# Design review: a minibinder against bS18-alanine N-acetyltransferase

Target, the bacterial [ribosomal protein bS18]-alanine N-acetyltransferase: MIKKISYCNTNMAQQLADLEKEIFGTAWNKELIKQKINNDEFLYWVYEINSEIVGYLAIQKNFKELHILGIGVKEIFRNQSIAKKLTIELIDYFEESKYEQILLEVRVSNSVAINMYESFGFKHYGVREKYYKNEDANLFRLEKTYV

Starting design, an 82-residue minibinder: MRTARELLEVLYRRDPEGFEEIYSALRRGEPGEAELEGLRLLERLRKDFSPEEERILRIFFGRVALHPEPAEEAIRRVIASQ

Predicted structure:
Amino acid sequence: MIKKISYCNTNMAQQLADLEKEIFGTAWNKELIKQKINNDEFLYWVYEINSEIVGYLAIQKNFKELHILGIGVKEIFRNQSIAKKLTIELIDYFEESKYEQILLEVRVSNSVAINMYESFGFKHYGVREKYYKNEDANLFRLEKTYV
Amino acid sequence: MRTARELLEVLYRRDPEGFEEIYSALRRGEPGEAELEGLRLLERLRKDFSPEEERILRIFFGRVALHPEPAEEAIRRVIASQ
């Protein structure tokens, strides 16, 4: 089940911190995660299986833009379209919101993520050299369609 | 309007010890702590910035935990330029 969360208790913050560490090796802590989720500057979606968070999508709000900070799924739950389902929820939110663009950076080697973003209509708009350790970032954006 | 780099330079000049702690946390592999230290520094010095400038700095620090490499480089350049 996918949920957009606007409040985070200590248990949820711990699960998210553990998940981010597992997927990215990043030393996030649960105090930071609680602060972000309880702060209107950020948006989080979580995918739960049996009350366990197995995937997440983290967004930073920036004026008229939504920036994807991170998206991740537990290794054992991959290939179940969880990242795709999380991205659909973001796009549905975006289409009904005041925001005008979704922006992201992604490693040039991450062809799986790139293919997913392109399938949702994200367009390549640049490269940032050596944005990651030993690797460039591709820059993608999704703009609202006005008719 | 001042760029994000120029605003970081203001933070460094106002509180060099607090600013260098952000860098130290990144060097220790603690990007979550670095982000918290940055946000605390901004809160202590928020009156030195317009609302728009404060927002630019909040956006910069809000990315540090998940994007520590570009953050560390930006912070290093500010320290080195002084």
């Amino acid at each position: 089940m996918i949920k957009k969360i606007s409040y985070c208790n200590t248990n949820m913050a711990q699960q998210l911190a553990d998940l981010e560490k597992e997927i990215f090796g990043t030393a996030w802590n649960k105090e930071l995660i609680k602060q972000k989720i309880n702060n209107d500057e950020f948006l989080y979606w979580v995918y739960e299986i049996n009350s366990e968070i197995v995937g997440y999508l983290a967004i930073q709000k920036n004026f008229k833009e939504l920036h994807i900070l991170g998206i991740g799924v537990k290794e054992i739950f991959r290939n179940q379209s969880i990242a795709k389902k999380l991205t659909i929820e973001l796009i549905d939110y975006f289409e009904e919101s005041k925001y005008e663009q979704i922006l992201l950076e992604v490693r040039v080697s991450n062809s799986v993520a790139i293919n997913m973003y392109e399938s949702f209509g994200f367009k390549h708009y640049g490269v940032r050299e050596k944005y990651y350790k030993n690797e460039d970032a591709n820059l993608f954006r999704l703009e609202k369609t006005y008719v | 309007m001042r760029t994000a780099r120029e605003l970081l330079e203001v933070l460094y000049r106002r509180d060099p010890e607090g600013f260098e702690e952000i860098y130290s946390a990144l060097r220790r592999g603690e990007p979550g702590e670095a982000e918290l230290e940055g946000l605390r520094l901004l809160e202590r010095l928020r009156k030195d910035f317009s609302p728009e400038e404060e927002r630019i700095l909040r956006i910069f620090f809000g990315r540090v935990a998940l994007h520590p490499e570009p953050a560390e480089e930006a912070i290093r350049r500010v320290i080195a330029s002084q």

The target site combines hydrophobic residues, including W28 and F63 in loops and L69 on a strand, with the charged K36 and E105 and a loop carrying Y131, Y132 and K133. The binder's fourth helix supplies much of the contact. Its third helix lies against target L32 and K36, and the start of its fifth meets the Y131 loop.

All structures here are predicted, and every judgment of binding is computed from their interfaces, with nothing measured. Each design is made from the best one so far, the incumbent, and compared with it.

## The fourth helix and the loop beyond it

The first design, L66I with H67F, is a far poorer predicted binder than the start. Binder L66 rests on target W28 and L69, while binder H67 hydrogen-bonds to target Y131 and the L69 backbone. The variant cannot be placed confidently. Phenylalanine cannot make those side-chain hydrogen bonds, and isoleucine branches closer to the backbone than leucine, so either mutation could be responsible.

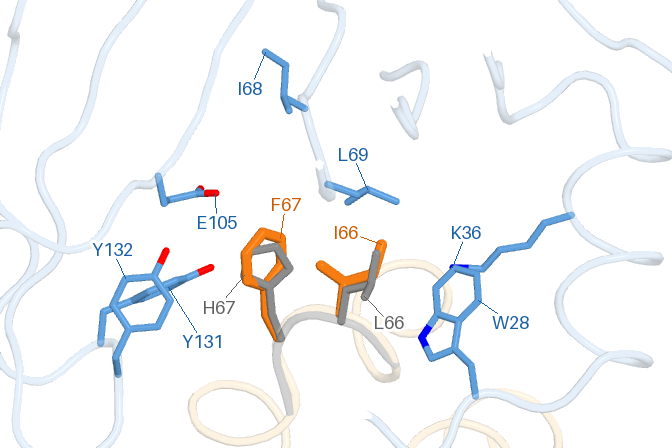
L66I and H67F overlaid on the earlier pose near target W28, L69 and Y131, with old side chains gray, new ones orange and target residues blue. Only one of the repeated predictions is pictured each time, with dashes for its possible hydrogen bonds; a bond that most other predictions lack is treated as absent in the text.

Pairing I59S with G62A is disfavored by the calculation. Binder I59 lies against target N62 and makes a backbone hydrogen bond to Q60, and binder G62 makes another to target K36. With no reliable pose, the cause is uncertain: serine gives up hydrophobic surface, and alanine adds a methyl where the chains approach closely.

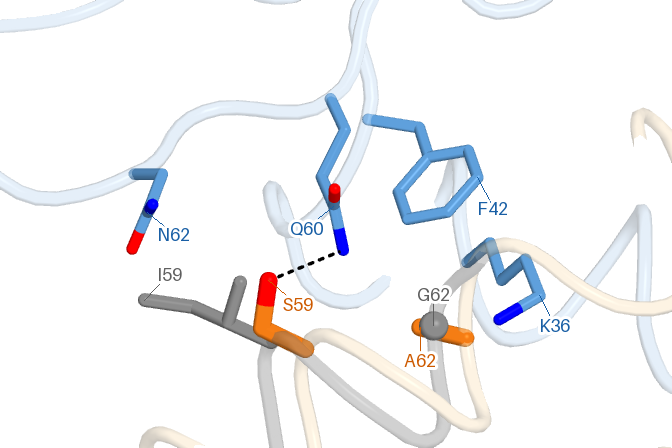
I59S and G62A beside target K36, F42, Q60 and N62.

A4L with L66D is strongly disfavored. Binder A4, in the first helix, has no consistent target contact, which points suspicion at position 66. No trustworthy complex emerges, but a carboxylate against target W28 and L69 would probably be costly to strip of water.

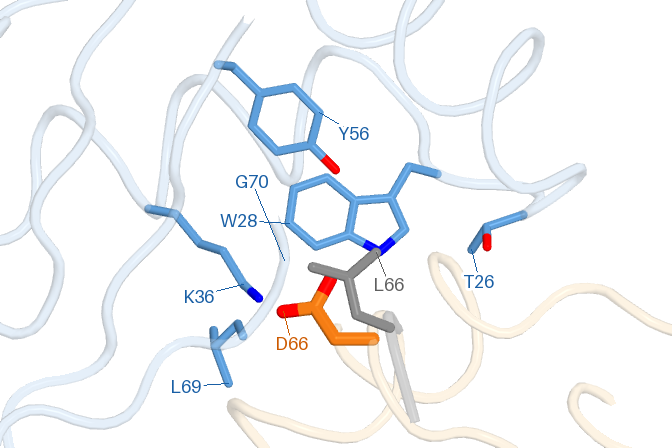
L66D on the earlier pose, with target W28, L69 and G70.

Predicted binding is much poorer with R58V and G62L. Binder R58 only grazes target E41 and Q60, whereas G62 bonds through its backbone to target K36. Leucine may obstruct that approach, although the variant's placement is unresolved and valine could also weaken the helix.

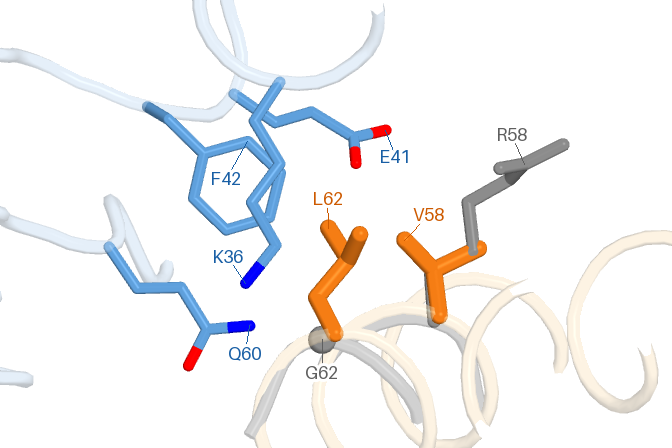
R58V and G62L on the earlier pose, among target K36, E41, F42 and Q60.

The calculation heavily disfavors G32I with G62W. Binder G32, in the third helix, skims target A27, N29 and L32. No dependable pose results, but an indole at position 62 plausibly has no room beside target K36. The other lost glycine may contribute too, and the start remains the incumbent.

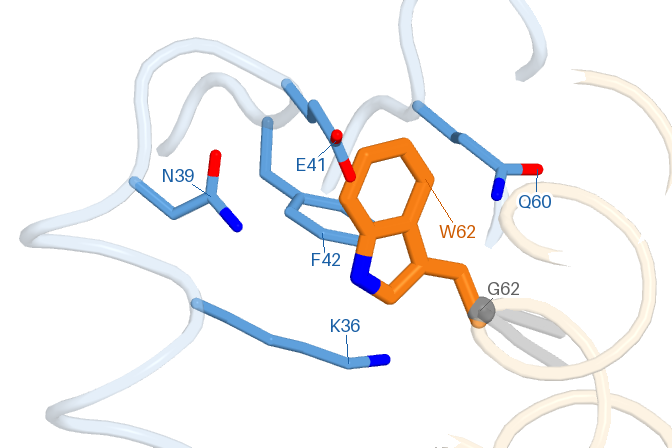
G62W on the earlier pose, near target K36, F42 and Q60.

## The flanking helices and the W28 patch

L39R with E69D gives a far better predicted binder and becomes the incumbent. In the third helix, L39 only brushes target Q35, whereas R39 lies along L32 and forms a salt bridge with E41. In the fifth helix, D69 preserves the glutamate's packing on target Y132 and K133 and its hydrogen bond to the K133 backbone.

Elsewhere, binder I59 gains contact with target F63 and binder R63 gains a hydrogen bond to target H67, while binder A65 leaves target W28. The new salt bridge is an attractive explanation, but the shorter acid may also help seat the binder, and neither mutation is tested alone.

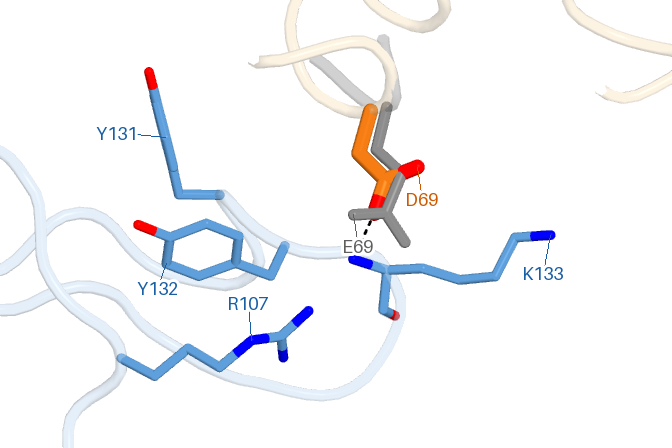
E69D beside target R107, Y131, Y132 and K133.

Against this incumbent, R39E with E52R is strongly disfavored. Binder E52, in the fourth helix, makes only slight contact with target F63, while R39 pairs with target E41. The variant has no convincing pose; a reasonable inference is that glutamate at 39 turns attraction into repulsion.

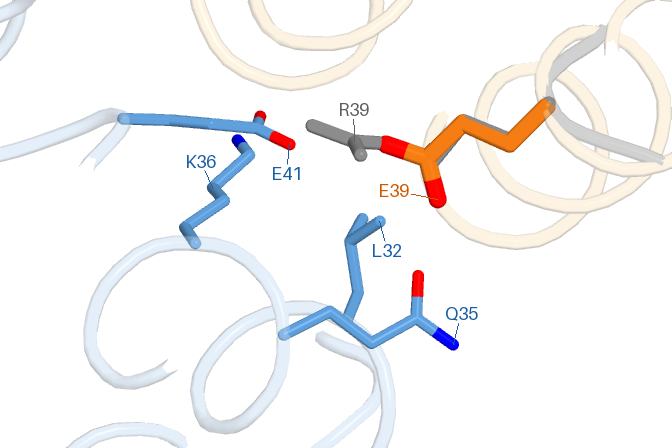
R39E on the earlier pose, facing target L32, Q35, K36 and E41.

The design carrying L66I and H67D is a much poorer predicted binder. In the incumbent, L66 touches target W28, F42 and L69, and binder H67 both packs against and hydrogen-bonds to target L69 and Y131. The new contacts cannot be assigned. Isoleucine may fit badly, or aspartate may bring charge too near the hydrophobic patch.

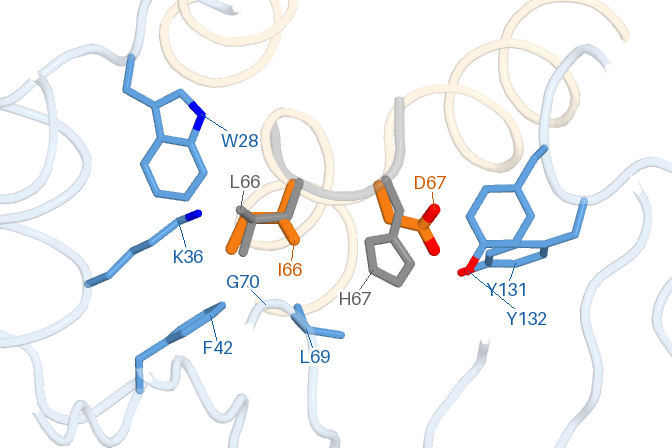
L66I and H67D on the earlier pose, with target W28, F42, L69 and Y131.

R55Q with A65V is favored by the calculation, and both fourth-helix mutations carry forward. Binder Q55 keeps the arginine's contact with target F63. Where A65 scarcely reaches target L32 and K36, V65 packs against W28, and binder R58 now settles against target E41. Added hydrophobic contact may explain the gain, though removing a charge at 55 could share the credit.

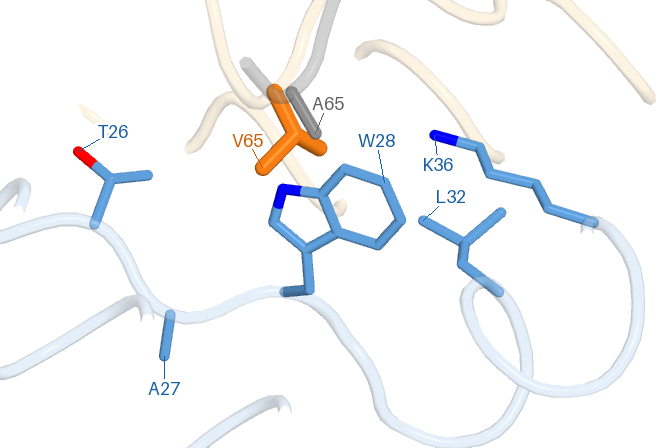
A65V near target W28, L32 and K36.

## Around target Q60, F63 and Y131

On its own, Q55F makes a far poorer predicted binder. Binder Q55 lies on target F63, so an aromatic partner looks reasonable, yet the variant finds no confident placement. Arginine and glutamine both make this contact, suggesting that a flexible chain with a polar tip fits better than a rigid ring.

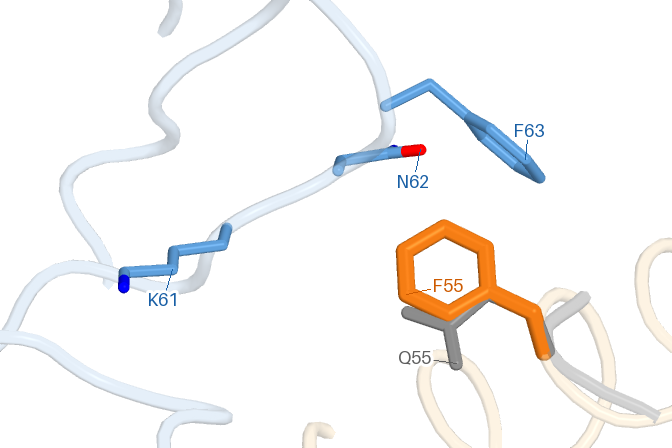
Q55F on the earlier pose, beside target K61, N62 and F63.

G62Y with R63F is heavily disfavored. In the incumbent, R63 forms a salt bridge with target E105, hydrogen-bonds to Q60 and Y131, and lies against Q60 and L69. Phenylalanine cannot supply those polar interactions, and tyrosine at 62 may crowd target K36. Without a reliable pose, both explanations remain inferences.

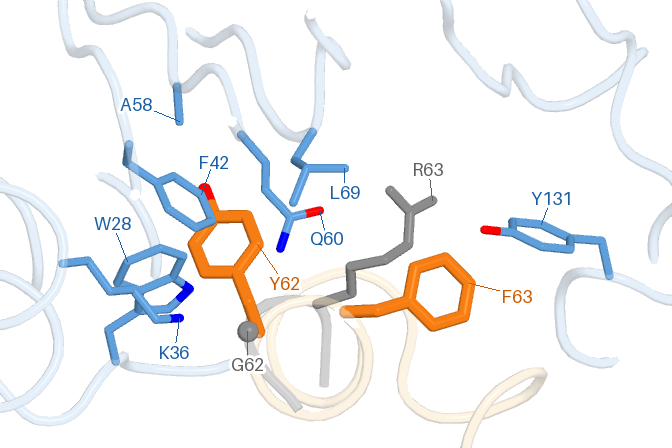
G62Y and R63F on the earlier pose, among target K36, Q60, L69 and Y131.

Combining I59V and R63Q yields a much poorer predicted binder. Binder I59 spans target N62 and F63, and valine would offer them less surface. Glutamine at 63 stays polar but lacks arginine's reach and its charge for target E105. The complex is too uncertain to show which loss matters more.

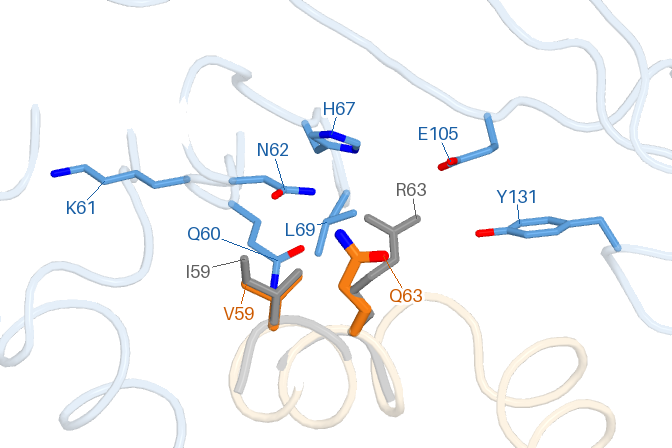
I59V and R63Q on the earlier pose, with target Q60, N62, E105 and Y131.

The calculation strongly disfavors I56W with P70W. Binder I56 sits against target F63, and P70, early in the fifth helix, against target Y131. The variant has no credible pose. Tryptophan may be too bulky at either site, and losing proline may loosen the start of the helix.

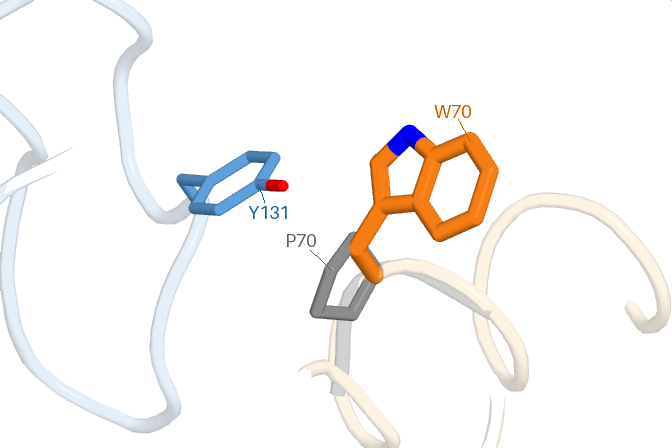
P70W on the earlier pose, next to target Y131.

With I59F and D69N, predicted binding is far poorer. Binder I59 normally meets target Q60, N62 and F63, and D69 meets Y132 and K133, but their replacements cannot be located confidently. The ring may overfill its space, while a neutral amide may be a weaker partner for the K133 backbone.

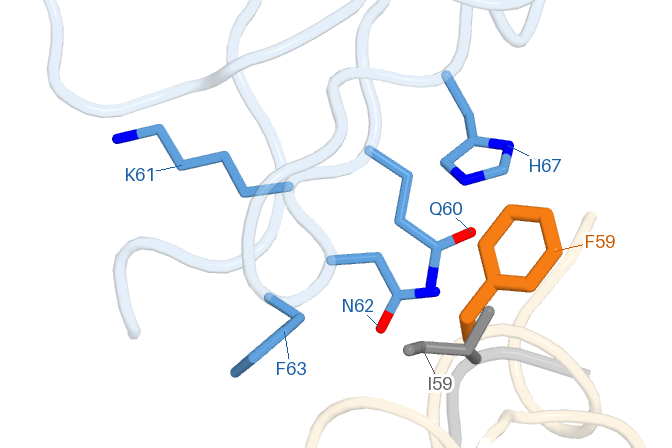
I59F among target Q60, N62, F63 and H67.

## The hydrophobic patch and its surroundings

The single mutation L66F gives a better predicted binder, which becomes the incumbent. Binder F66 keeps leucine's contacts with target W28 and L69 and extends to F42, A58 and G70. Meanwhile, binder H67 loses its packing on target L69 and its hydrogen bonds to the L69 backbone and Y131. Filling the hydrophobic patch more completely appears to outweigh those losses.

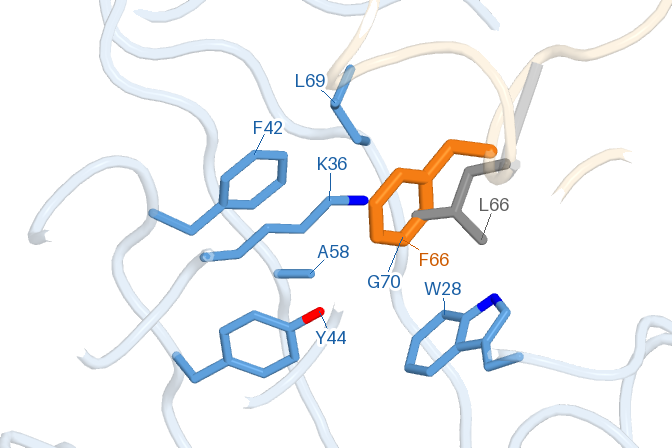
L66F with target W28, F42, A58, L69 and G70.

Q55S with D69S is sharply disfavored by the calculation. Binder Q55 contacts target F63, and D69 engages target Y132 and K133. Serine may be too short for either role, although the variant's uncertain placement leaves that unconfirmed.

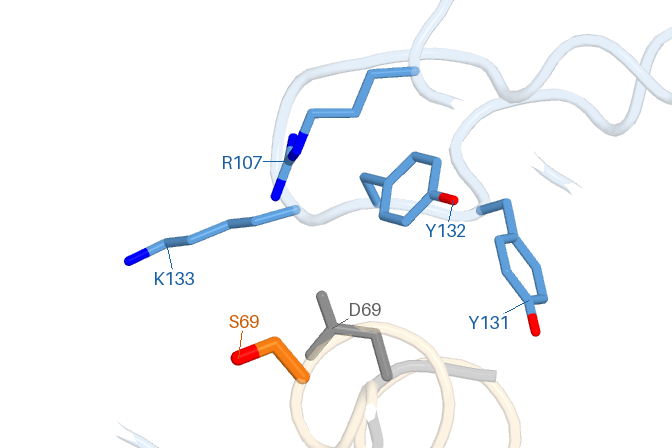
D69S near target R107, Y131, Y132 and K133.

E52D leaves predicted binding essentially unchanged and is not carried forward. Binder E52 rests on target F63, which the shorter aspartate hardly reaches. This particular contact therefore seems to contribute little.

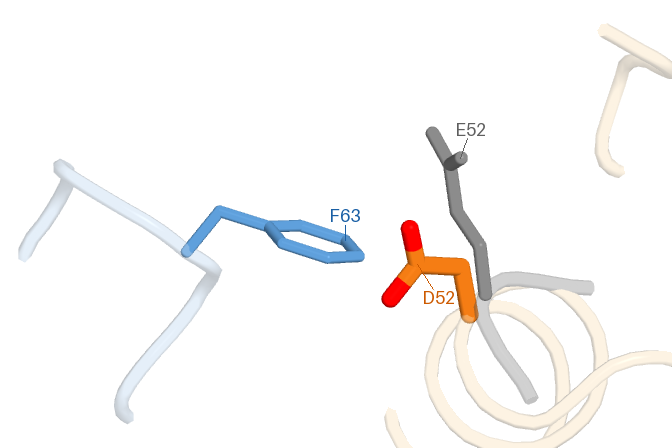
E52D beside target F63.

The design with V65A and F66H is a far poorer predicted binder. Binder A65 still touches target W28, and H66 retains W28 and L69 but loses F42, A58 and G70. Binder E52 also slips off target F63. The smaller, more polar imidazole probably fills the patch less well, though a contribution from alanine cannot be excluded.

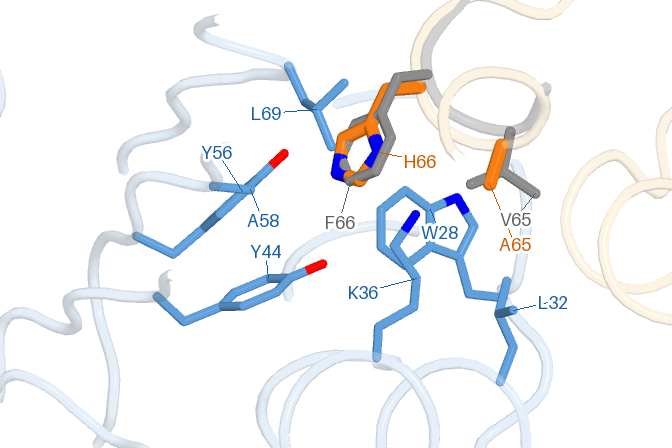
V65A and F66H with target W28, L32, A58 and L69.

E37L alone is strongly disfavored. Binder E37, in the third helix, has no persistent target contact, and the variant has no reliable pose, so contacts do not explain the result. An effect on the binder's own fold is possible.

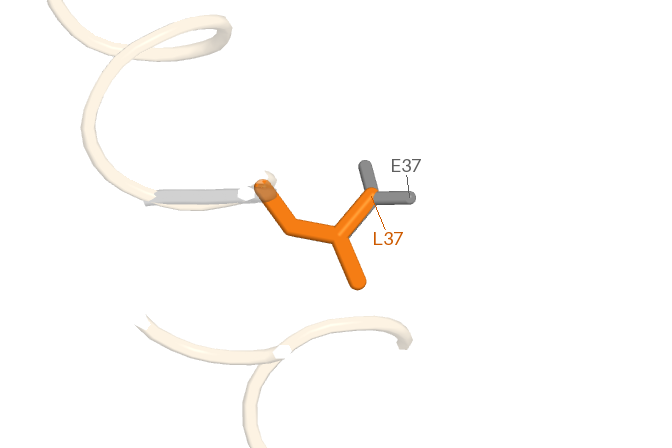
E37L on the earlier pose, with no target residue close enough to draw.

## The whole interface

The best design carries L39R, R55Q, A65V, L66F and E69D. It is a far better predicted binder than the start, and its interface is modelled with confidence.

Its sequence: MRTARELLEVLYRRDPEGFEEIYSALRRGEPGEAELEGRRLLERLRKDFSPEEEQILRIFFGRVVFHPDPAEEAIRRVIASQ

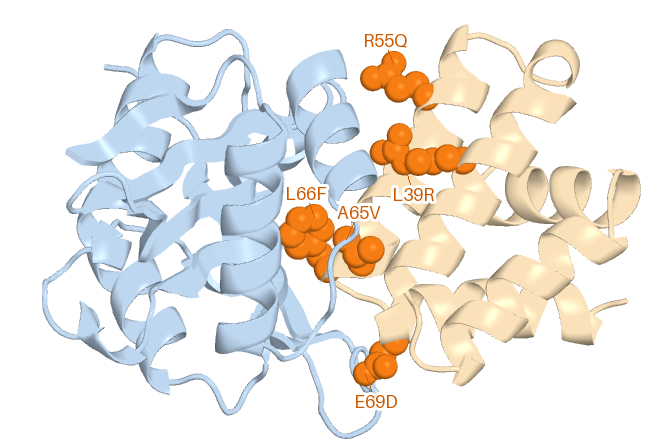
The final complex, with the target pale blue, the binder pale orange and side chains that differ from the start as orange spheres.

The predictions favor an interface centered on the binder's fourth helix. Phenylalanine is the best residue tried at 66, covering target W28, F42, A58, L69 and G70, with valine at 65 adding contact on W28. The favored designs keep glycine at 62 close to target K36, isoleucine at 59 against N62 and F63, and arginine at 63 reaching E105 and Y131. On the flanks, they place arginine at 39 opposite target E41, glutamine at 55 and isoleucine at 56 on F63, and aspartate at 69 with proline at 70 against the Y131 loop.

The calculations argue directly against phenylalanine at binder position 55 and leucine at 37. Less directly, because the mutations come in pairs, they advise against any side chain at 62, loss of arginine at 63, an acid at 39, and isoleucine or a polar residue at 66. On the same paired evidence, they favor keeping isoleucine's size at 59, the negative charge at 69, and tryptophan out of 56 and 70.